Side-chain replacements in an antibody Fv modelled against a DUF2604 protein

The target was a DUF2604 domain-containing protein from Mesorhizobium, possibly a single domain of it: MKKLNETSTTAAGQATGSKNKITLIIVVNGDPVSVDANVNAPLHTVIGKALEMSGNVGQPPENWELKDAAGNVLDASKKIEDLGLVAGTKLFLSLRAGAAG

The starting Fv had these heavy (HC) and light (LC) chains, each numbered sequentially: VH: DVQLQESGPSLVKPSQTLSLTCSVTGDSITNGAWSWIRKFPGNRLEYMGYVYLSGSSYYNPSLKSRISITRDTSKNQYYLDLNSVTTEDTATYYCANRRGTYWGQGTLVTVSA VL: DIVLTQSPATLSVTPGNSVSLSCRASQSVIFMLHWYQQKSHESPRLLIKFANTLESGIPSRFSGSGSGTDFTLSINSVETEDFGMYFCQQLFKQPFTFGGGTKLEIK

Folding the sequences together gives this model.
Amino acid sequence: MKKLNETSTTAAGQATGSKNKITLIIVVNGDPVSVDANVNAPLHTVIGKALEMSGNVGQPPENWELKDAAGNVLDASKKIEDLGLVAGTKLFLSLRAGAAG
Amino acid sequence: DVQLQESGPSLVKPSQTLSLTCSVTGDSITNGAWSWIRKFPGNRLEYMGYVYLSGSSYYNPSLKSRISITRDTSKNQYYLDLNSVTTEDTATYYCANRRGTYWGQGTLVTVSA
Amino acid sequence: DIVLTQSPATLSVTPGNSVSLSCRASQSVIFMLHWYQQKSHESPRLLIKFANTLESGIPSRFSGSGSGTDFTLSINSVETEDFGMYFCQQLFKQPFTFGGGTKLEIK
Repeated sequence: MKKLNETSTTAAGQATGSKNKITLIIVVNGDPVSVDANVNAPLHTVIGKALEMSGNVGQPPENWELKDAAGNVLDASKKIEDLGLVAGTKLFLSLRAGAAG
Repeated sequence: DVQLQESGPSLVKPSQTLSLTCSVTGDSITNGAWSWIRKFPGNRLEYMGYVYLSGSSYYNPSLKSRISITRDTSKNQYYLDLNSVTTEDTATYYCANRRGTYWGQGTLVTVSA
Repeated sequence: DIVLTQSPATLSVTPGNSVSLSCRASQSVIFMLHWYQQKSHESPRLLIKFANTLESGIPSRFSGSGSGTDFTLSINSVETEDFGMYFCQQLFKQPFTFGGGTKLEIK
């Protein structure tokens, strides 16, 4: 899968100083924010950034889960590049069912 | 409802630091990110940066190390400091939440000897 | 930086007619684009968020469309209070740049 740039991204705008970054759109309880993410990092690093940008401070990041557009819960321990995510991918962040506070 | 109000000097001399305060009522500045935007003569808007809940900030690279955006959660205020100003920094300065739903009234700052 | 080009720079219209304002991005912003109105001596007012979602309290004669690089703000049956400046802003990639604006004025 050769993908670096499906949309000729210059996702470019990916800061030159961060050669392996892409921008993801994280919808936090219906509220979209853009998060720059390192493709070599685990997906869970996106959760903390998205919670901070959206002002969601009541629950720790580990109580939240990310889903793709089809509703599948993603394994947040995997590297972003290993999940096949590309710049502009929209993911959905919500509290896990039954999350303890 | 949520209100933002800029305050600070309307006149600053070149080479000095421009310092502004945004006072927020009706919402906590710990909710999300809070921005500064300026409008130059001629209607050009420039996004300057924002401060997060954590106190971390993002700055437009065009402003480089001249800009600092900070906050004080106990006062529910956040601040803009722009160092080493020139006449090209003359603009109306707005505070706004990052989503753009709430804006202050704007304050004109003139940089002149 | 993502450049947003708004056209036309000035649009003259007789009240009651409908208009469309264009915002073109230099690279895709997907749907992360807002439209603002700014009247003389006022702060910007958010009209449309995320390309096509009408902000609460904004009249339904305003609508937004488009995705990717090409976005349109439409005003159906312009009213006299609609005259002023209109700006687009992208929220996809920092810095979250603005377009140069379209002035809507009475014909």

All structures and binding effects below are model predictions, and experiments might show otherwise.

The first variant, HC Ala33 to Pro in CDR-H1, ranked higher than the starting design. Alanine had only grazed target Met53, whereas the proline ring rested against it, probably giving this hydrophobic helix residue a better partner. The binding pose moved, and LC Lys93 lost its hydrogen bond to target Thr23. The variant became the best design so far.

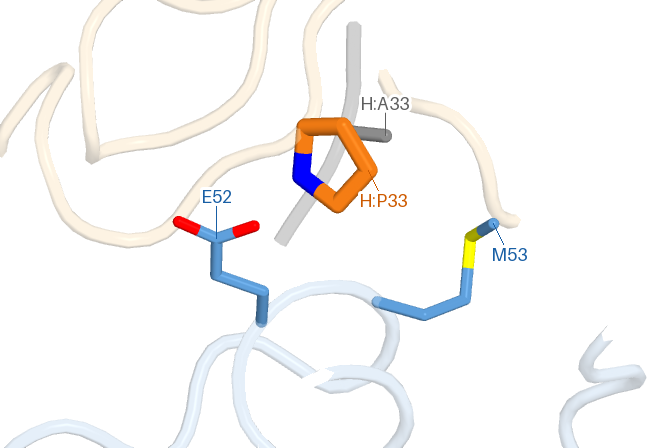
HC Ala33 to Pro near target Glu52 and Met53, with the old side chain in gray, the new one in orange and target residues in blue. Dashes in these pictures mark polar contacts in a single prediction; the discussion ignores those that don't recur across predictions.

LC Phe50 to Lys, in CDR-L2, ranked far lower. Phenylalanine had lain against target Pro32, and with lysine the complex could not be modelled reliably. Aromatic rings stack well on proline, and a flexible, charged chain was presumably a poor substitute.

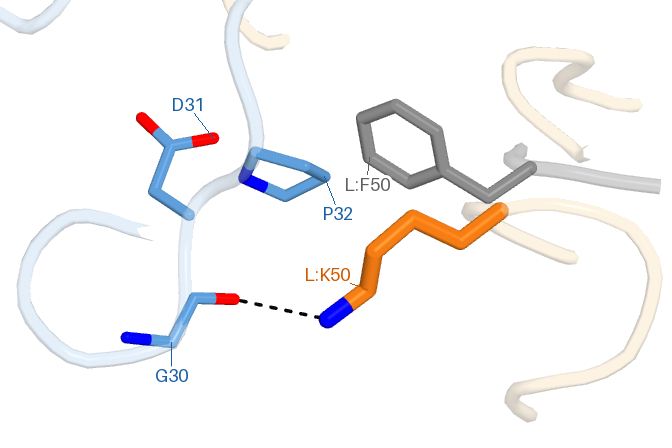
LC Phe50 to Lys, with target Gly30, Asp31 and Pro32.

Combining LC Thr53 to Arg with LC Phe96 to Tyr was predicted to be neutral. In CDR-L2, threonine had made no lasting contact, while arginine hydrogen-bonded to the backbone of target Gly30 and met Pro32. In CDR-L3, position 96 exchanged a faint contact with target Ser34 for packing against Met53. These additions brought no net gain, and neither replacement was kept.

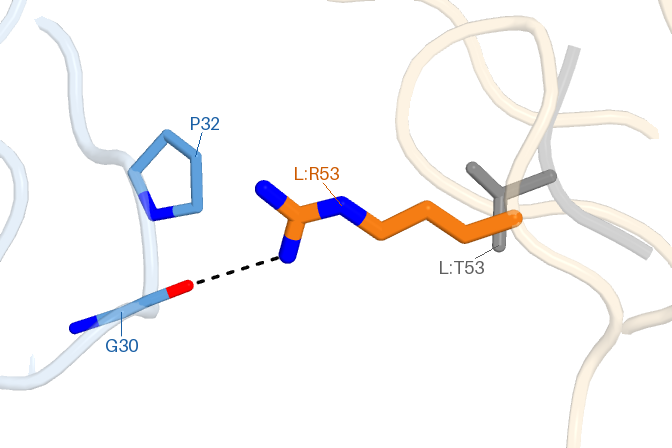
LC Thr53 to Arg, with target Gly30 and Pro32.

On its own, LC Phe96 to Tyr also left the ranking about the same. The pose adjusted, and tyrosine only brushed target Ser34 and Met53, much as phenylalanine had brushed Ser34. The added hydroxyl appeared to offer little at this marginal position.

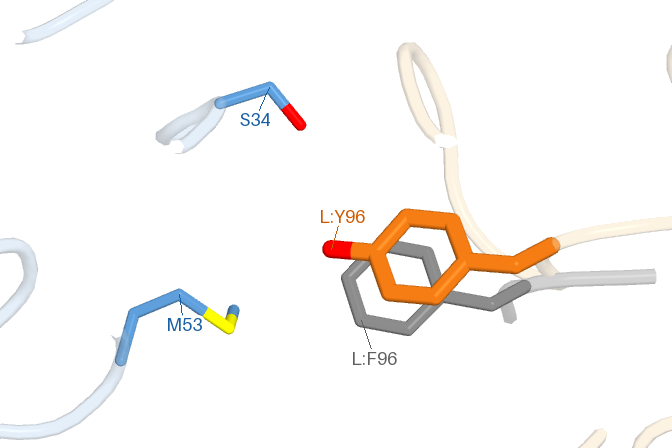
LC Phe96 to Tyr, with target Ser34 and Met53.

HC Gly32 to Lys together with HC Arg99 to Leu was predicted to be strongly deleterious. Gly32, in CDR-H1, had sat close to target residues Glu52 through Gly55. Arg99, in CDR-H3, had formed a salt bridge with target Asp31 and a hydrogen bond to the target Ser54 backbone. No dependable pose emerged. Crowding by lysine and loss of the charge pair were both plausible causes.

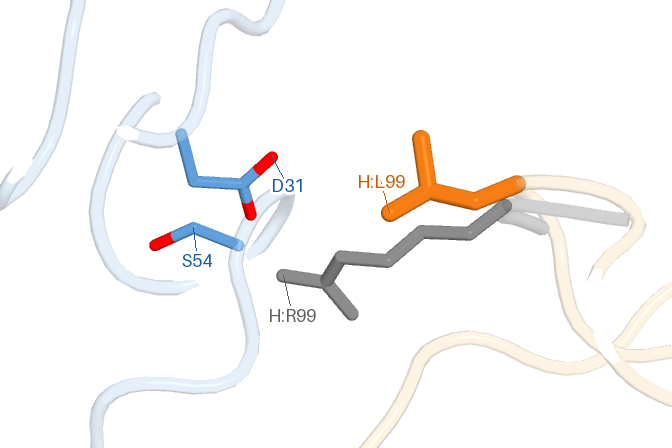
HC Arg99 to Leu, superimposed on the earlier design's pose, with target Asp31 and Ser54.

A variant carrying HC Tyr59 to Leu and LC Phe50 to Tyr ranked level with the best design so far. HC position 59, in CDR-H2, did not engage the target with either side chain. In a shifted pose, LC Tyr50 preserved the ring contact with target Pro32 and added hydrogen bonds to Asp31 and the Pro32 backbone. Tyrosine thus seemed acceptable, although new hydrogen bonds may only repay the cost of displacing water.

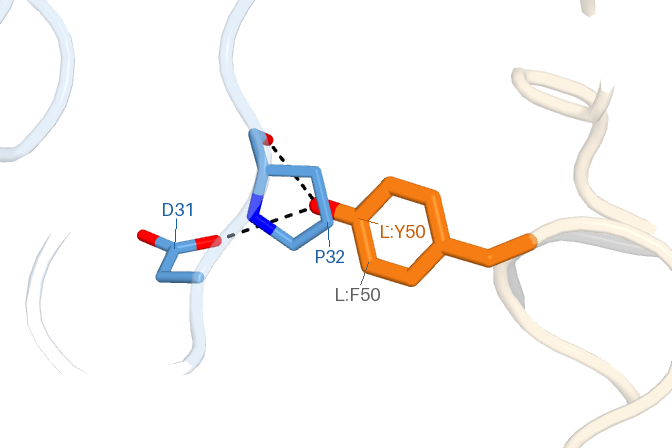
LC Phe50 to Tyr, with target Asp31 and Pro32.

Pairing HC Pro33 to Ser with LC Phe92 to Trp was predicted to impair binding severely. Pro33 had covered target Met53, while Phe92, in CDR-L3, had nestled against target Thr23, Ile25 and Gly88 and hydrogen-bonded through its backbone to Ser34. The variant could not be placed with confidence. Serine may have been too small and polar, or tryptophan too bulky, but their effects were not separated.

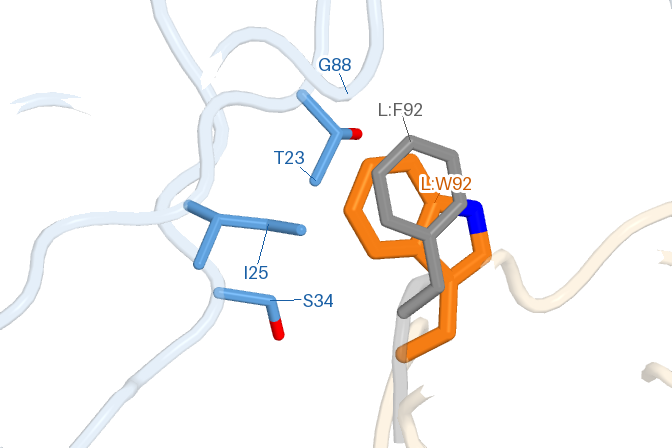
LC Phe92 to Trp, with target Thr23, Ile25, Ser34 and Gly88.

The replacement HC Arg99 to Lys was predicted to be neutral. Lysine kept only slight contact with target Asp31, giving up the salt bridge and the hydrogen bond to the target Ser54 backbone. Those bonds therefore seemed dispensable, at least while a positive charge remained near the aspartate.

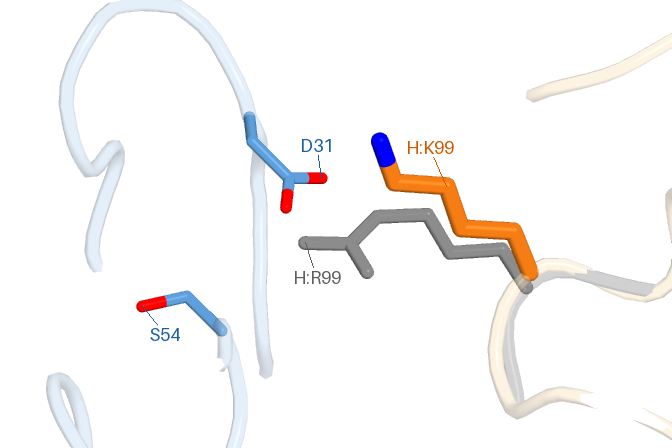
HC Arg99 to Lys, with target Asp31 and Ser54.

LC Leu91 to Arg, in CDR-L3, ranked lower. The hydrogen bond to target Ser34 survived, as it came from the binder's backbone, but LC Ile30 lost its packing against target Ile25. The long, charged side chain gained no contact of its own and may have disturbed the neighboring loop.

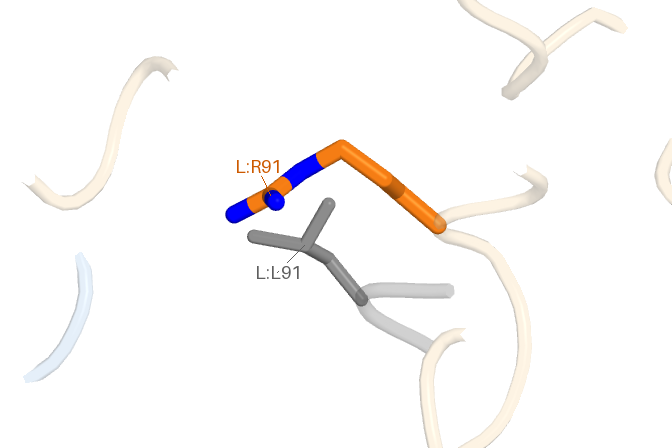
LC Leu91 to Arg, with no target residue near enough to be drawn.

HC Pro33 to Asn was predicted to be deleterious. Asparagine hydrogen-bonded to the backbone of target Glu52 and Met53, but no longer packed against the methionine as proline had. Together with the result for alanine, this suggested that close nonpolar contact, perhaps aided by proline's rigidity, was worth more here than polar bonds.

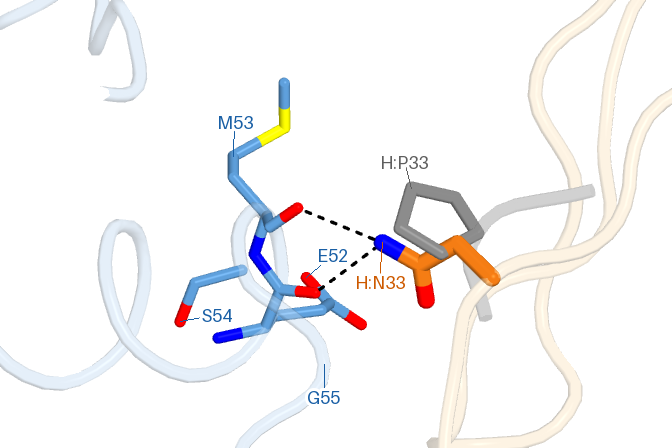
HC Pro33 to Asn, with target Glu52, Met53, Ser54 and Gly55.

With HC Ser54 to Phe and HC Arg99 to Pro, the ranking fell sharply, and no trustworthy complex was obtained. Phenylalanine removed the CDR-H2 hydroxyl that had hydrogen-bonded to target Glu52. Proline removed the side chain that had bound target Asp31 and the target Ser54 backbone, and may also have bent CDR-H3. Either change could have been responsible.

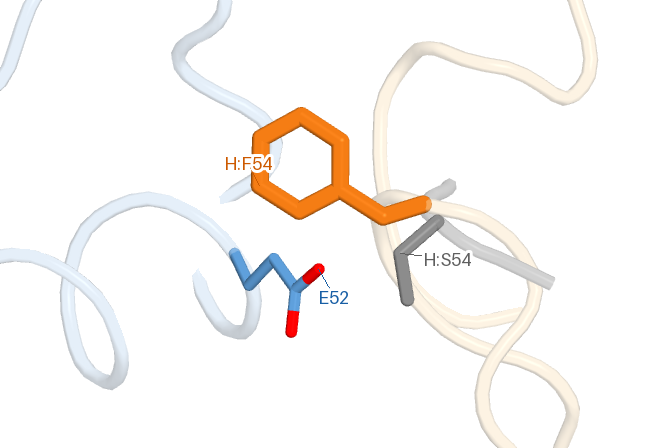
HC Ser54 to Phe, superimposed on the earlier design's pose, with target Glu52.

LC Phe50 to Leu was predicted to impair binding greatly. Leucine still lay against target Pro32, so the contacts alone did not explain the drop. Since lysine had also fared badly and tyrosine had been tolerated, the position appeared to need a flat aromatic ring, beyond mere hydrophobicity.

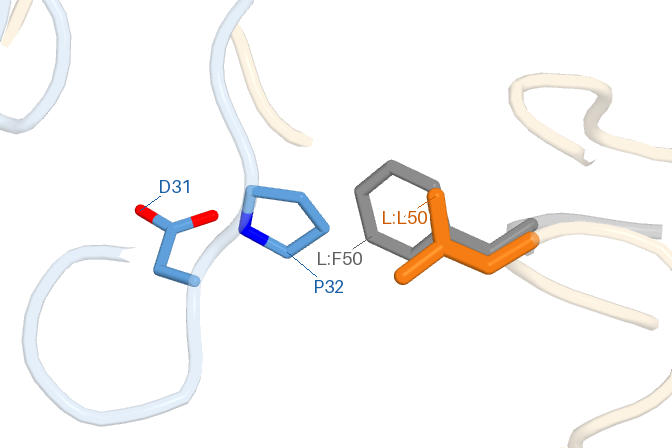
LC Phe50 to Leu, with target Asp31 and Pro32.

Introducing HC Tyr59 to His and LC Phe96 to Ser made little difference to the ranking. Histidine, like tyrosine, had no consistent contact with the target, and serine gave up the faint contact with target Ser34. Although the pose moved, the loss of the phenylalanine ring was tolerated, suggesting that both positions were peripheral.

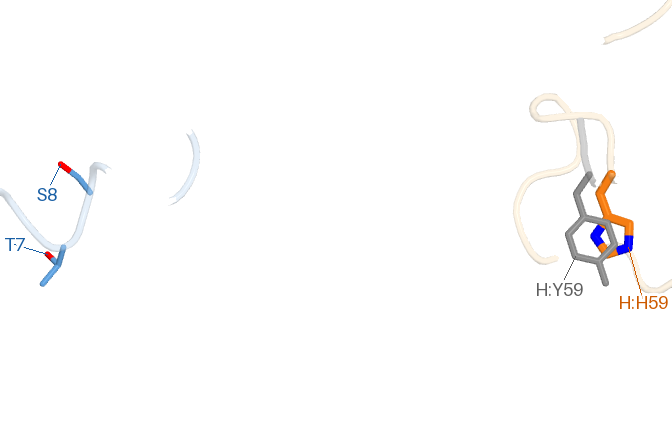
HC Tyr59 to His, with target Thr7 and Ser8.

The combination of LC Ile30 to Val and LC Thr53 to Arg was predicted to be beneficial. In CDR-L1, the shorter valine stayed against target Ile25 but no longer reached Gly88. Arginine hydrogen-bonded to the backbone of target Gly30, which threonine had not engaged. A better fit at Ile25 or the new bond could have contributed. Both replacements were carried forward in the best design so far.

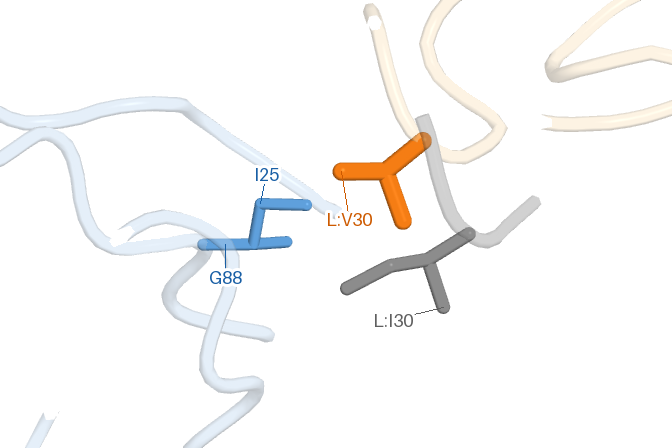
LC Ile30 to Val, with target Ile25 and Gly88.

From that design, LC Arg53 to Gly was predicted to be neutral, even though it removed the hydrogen bond to target Gly30 and left no contact in its place. Arginine had also brought no gain alongside LC Tyr96. Both findings pointed to LC Val30 as the likelier source of the preceding improvement, though it was never tested alone. Arg53 was retained.

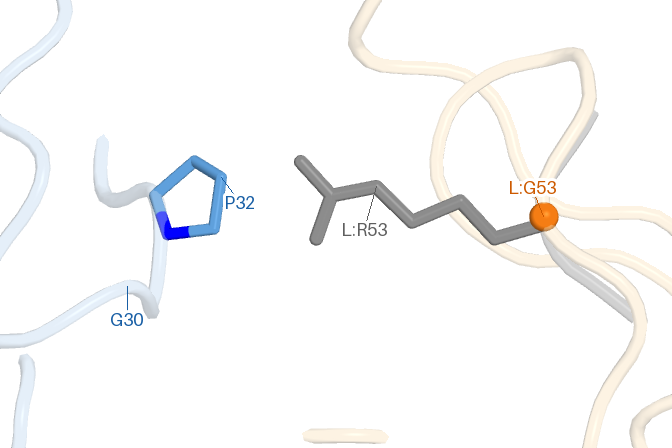
LC Arg53 to Gly, with target Gly30 and Pro32.

HC Gly32 to Ala combined with HC Arg98 to Tyr ranked lower. Alanine lost glycine's light contact with target Ser54 and Gly55. In CDR-H3, tyrosine still lay against target Met53, but lacked arginine's salt bridge to Asp31 and hydrogen bond to the Met53 backbone. The pose changed, and HC Leu53 gained contact with target Glu52. The lost polar bonds were a plausible cause, but so was the added methyl group at HC position 32.

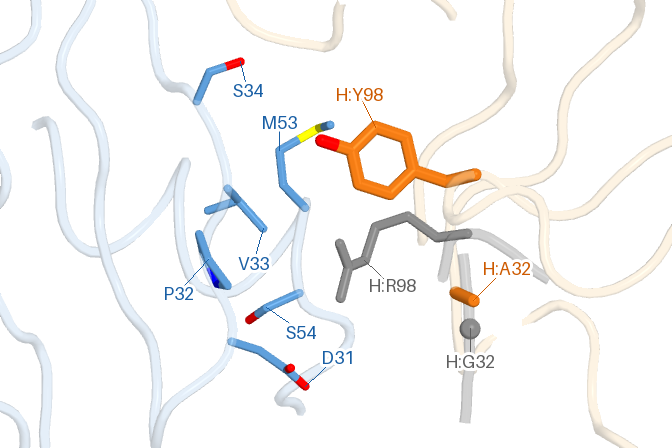
HC Arg98 to Tyr and HC Gly32 to Ala, with target Asp31, Pro32, Val33, Ser34, Met53 and Ser54.

The ranking was essentially unchanged by HC Thr30 to Asn in CDR-H1. Threonine had made no persistent contact, and asparagine merely skimmed target Gly55. Exchanging small polar residues at the rim of the interface seemed to matter little.

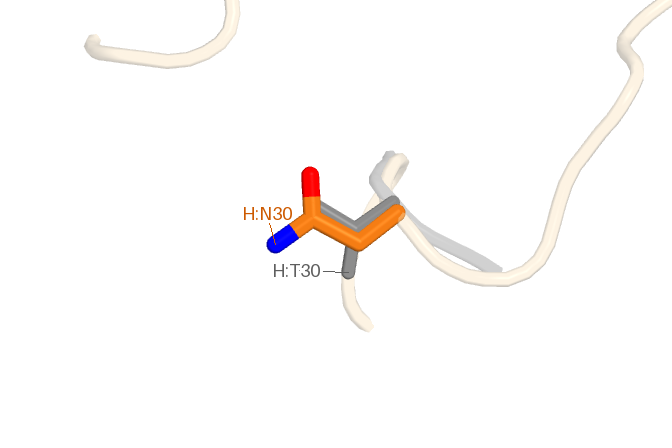
HC Thr30 to Asn, with no target residue within drawing range.

LC Met32 to Ile, in CDR-L1, was predicted to be highly deleterious. Methionine had spanned target Ile25, Pro32 and Val33, whereas isoleucine reached only Ile25. The shorter, branched side chain probably could not extend across this hydrophobic strand surface as the flexible methionine did.

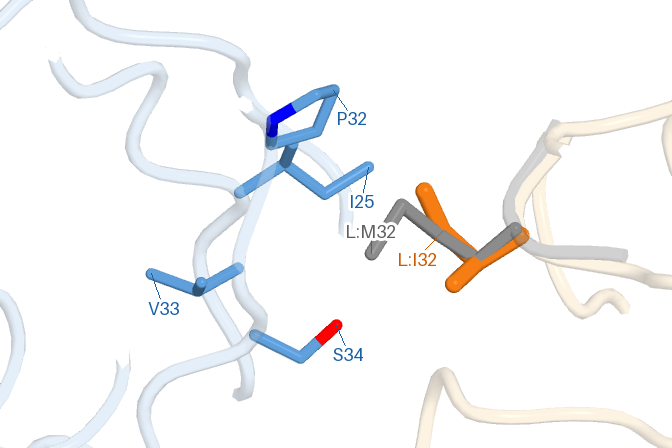
LC Met32 to Ile, with target Ile25, Pro32, Val33 and Ser34.

The best design overall carried HC Ala33 to Pro, LC Ile30 to Val and LC Thr53 to Arg. It ranked far higher than the starting design, and its interface was predicted with confidence.

Its sequences were: VH: DVQLQESGPSLVKPSQTLSLTCSVTGDSITNGPWSWIRKFPGNRLEYMGYVYLSGSSYYNPSLKSRISITRDTSKNQYYLDLNSVTTEDTATYYCANRRGTYWGQGTLVTVSA VL: DIVLTQSPATLSVTPGNSVSLSCRASQSVVFMLHWYQQKSHESPRLLIKFANRLESGIPSRFSGSGSGTDFTLSINSVETEDFGMYFCQQLFKQPFTFGGGTKLEIK

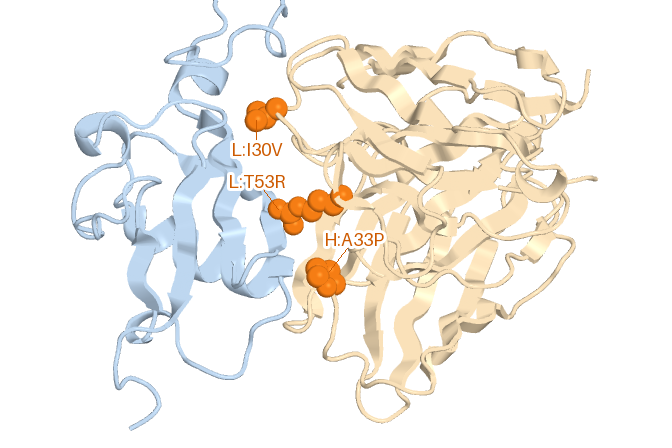
The final complex, with the target in pale blue, the binder in pale orange and side chains differing from the start as orange spheres.

Overall, the predictions favored well-fitted nonpolar side chains over extra hydrogen bonds. On the target's strands, they favored an aromatic ring at LC 50 against Pro32, a long, flexible methionine at LC 32 across Ile25, Pro32 and Val33, and probably a compact valine at LC 30 against Ile25. LC Phe31 and Phe92 completed this surface, while the backbones of LC Leu91 and Phe92 bound target Ser34. At the target's helix, proline was preferred at HC 33 against Met53, which HC Tyr50, Tyr52 and Arg98 also contacted.

The target's acidic residues were met by HC Ser54 at Glu52 and by HC Arg98 and Arg99 at Asp31, with lysine tolerated at HC 99. Removing either positive charge, enlarging HC Gly32 or Ser54, or enlarging LC Phe92 was disfavored, but only in paired replacements, so each remained uncertain. The predictions argued more directly against lysine or leucine at LC 50, isoleucine at LC 32, arginine at LC 91 and asparagine at HC 33. HC positions 30 and 59 and LC positions 53 and 96 tolerated change and offered no clear predicted gain.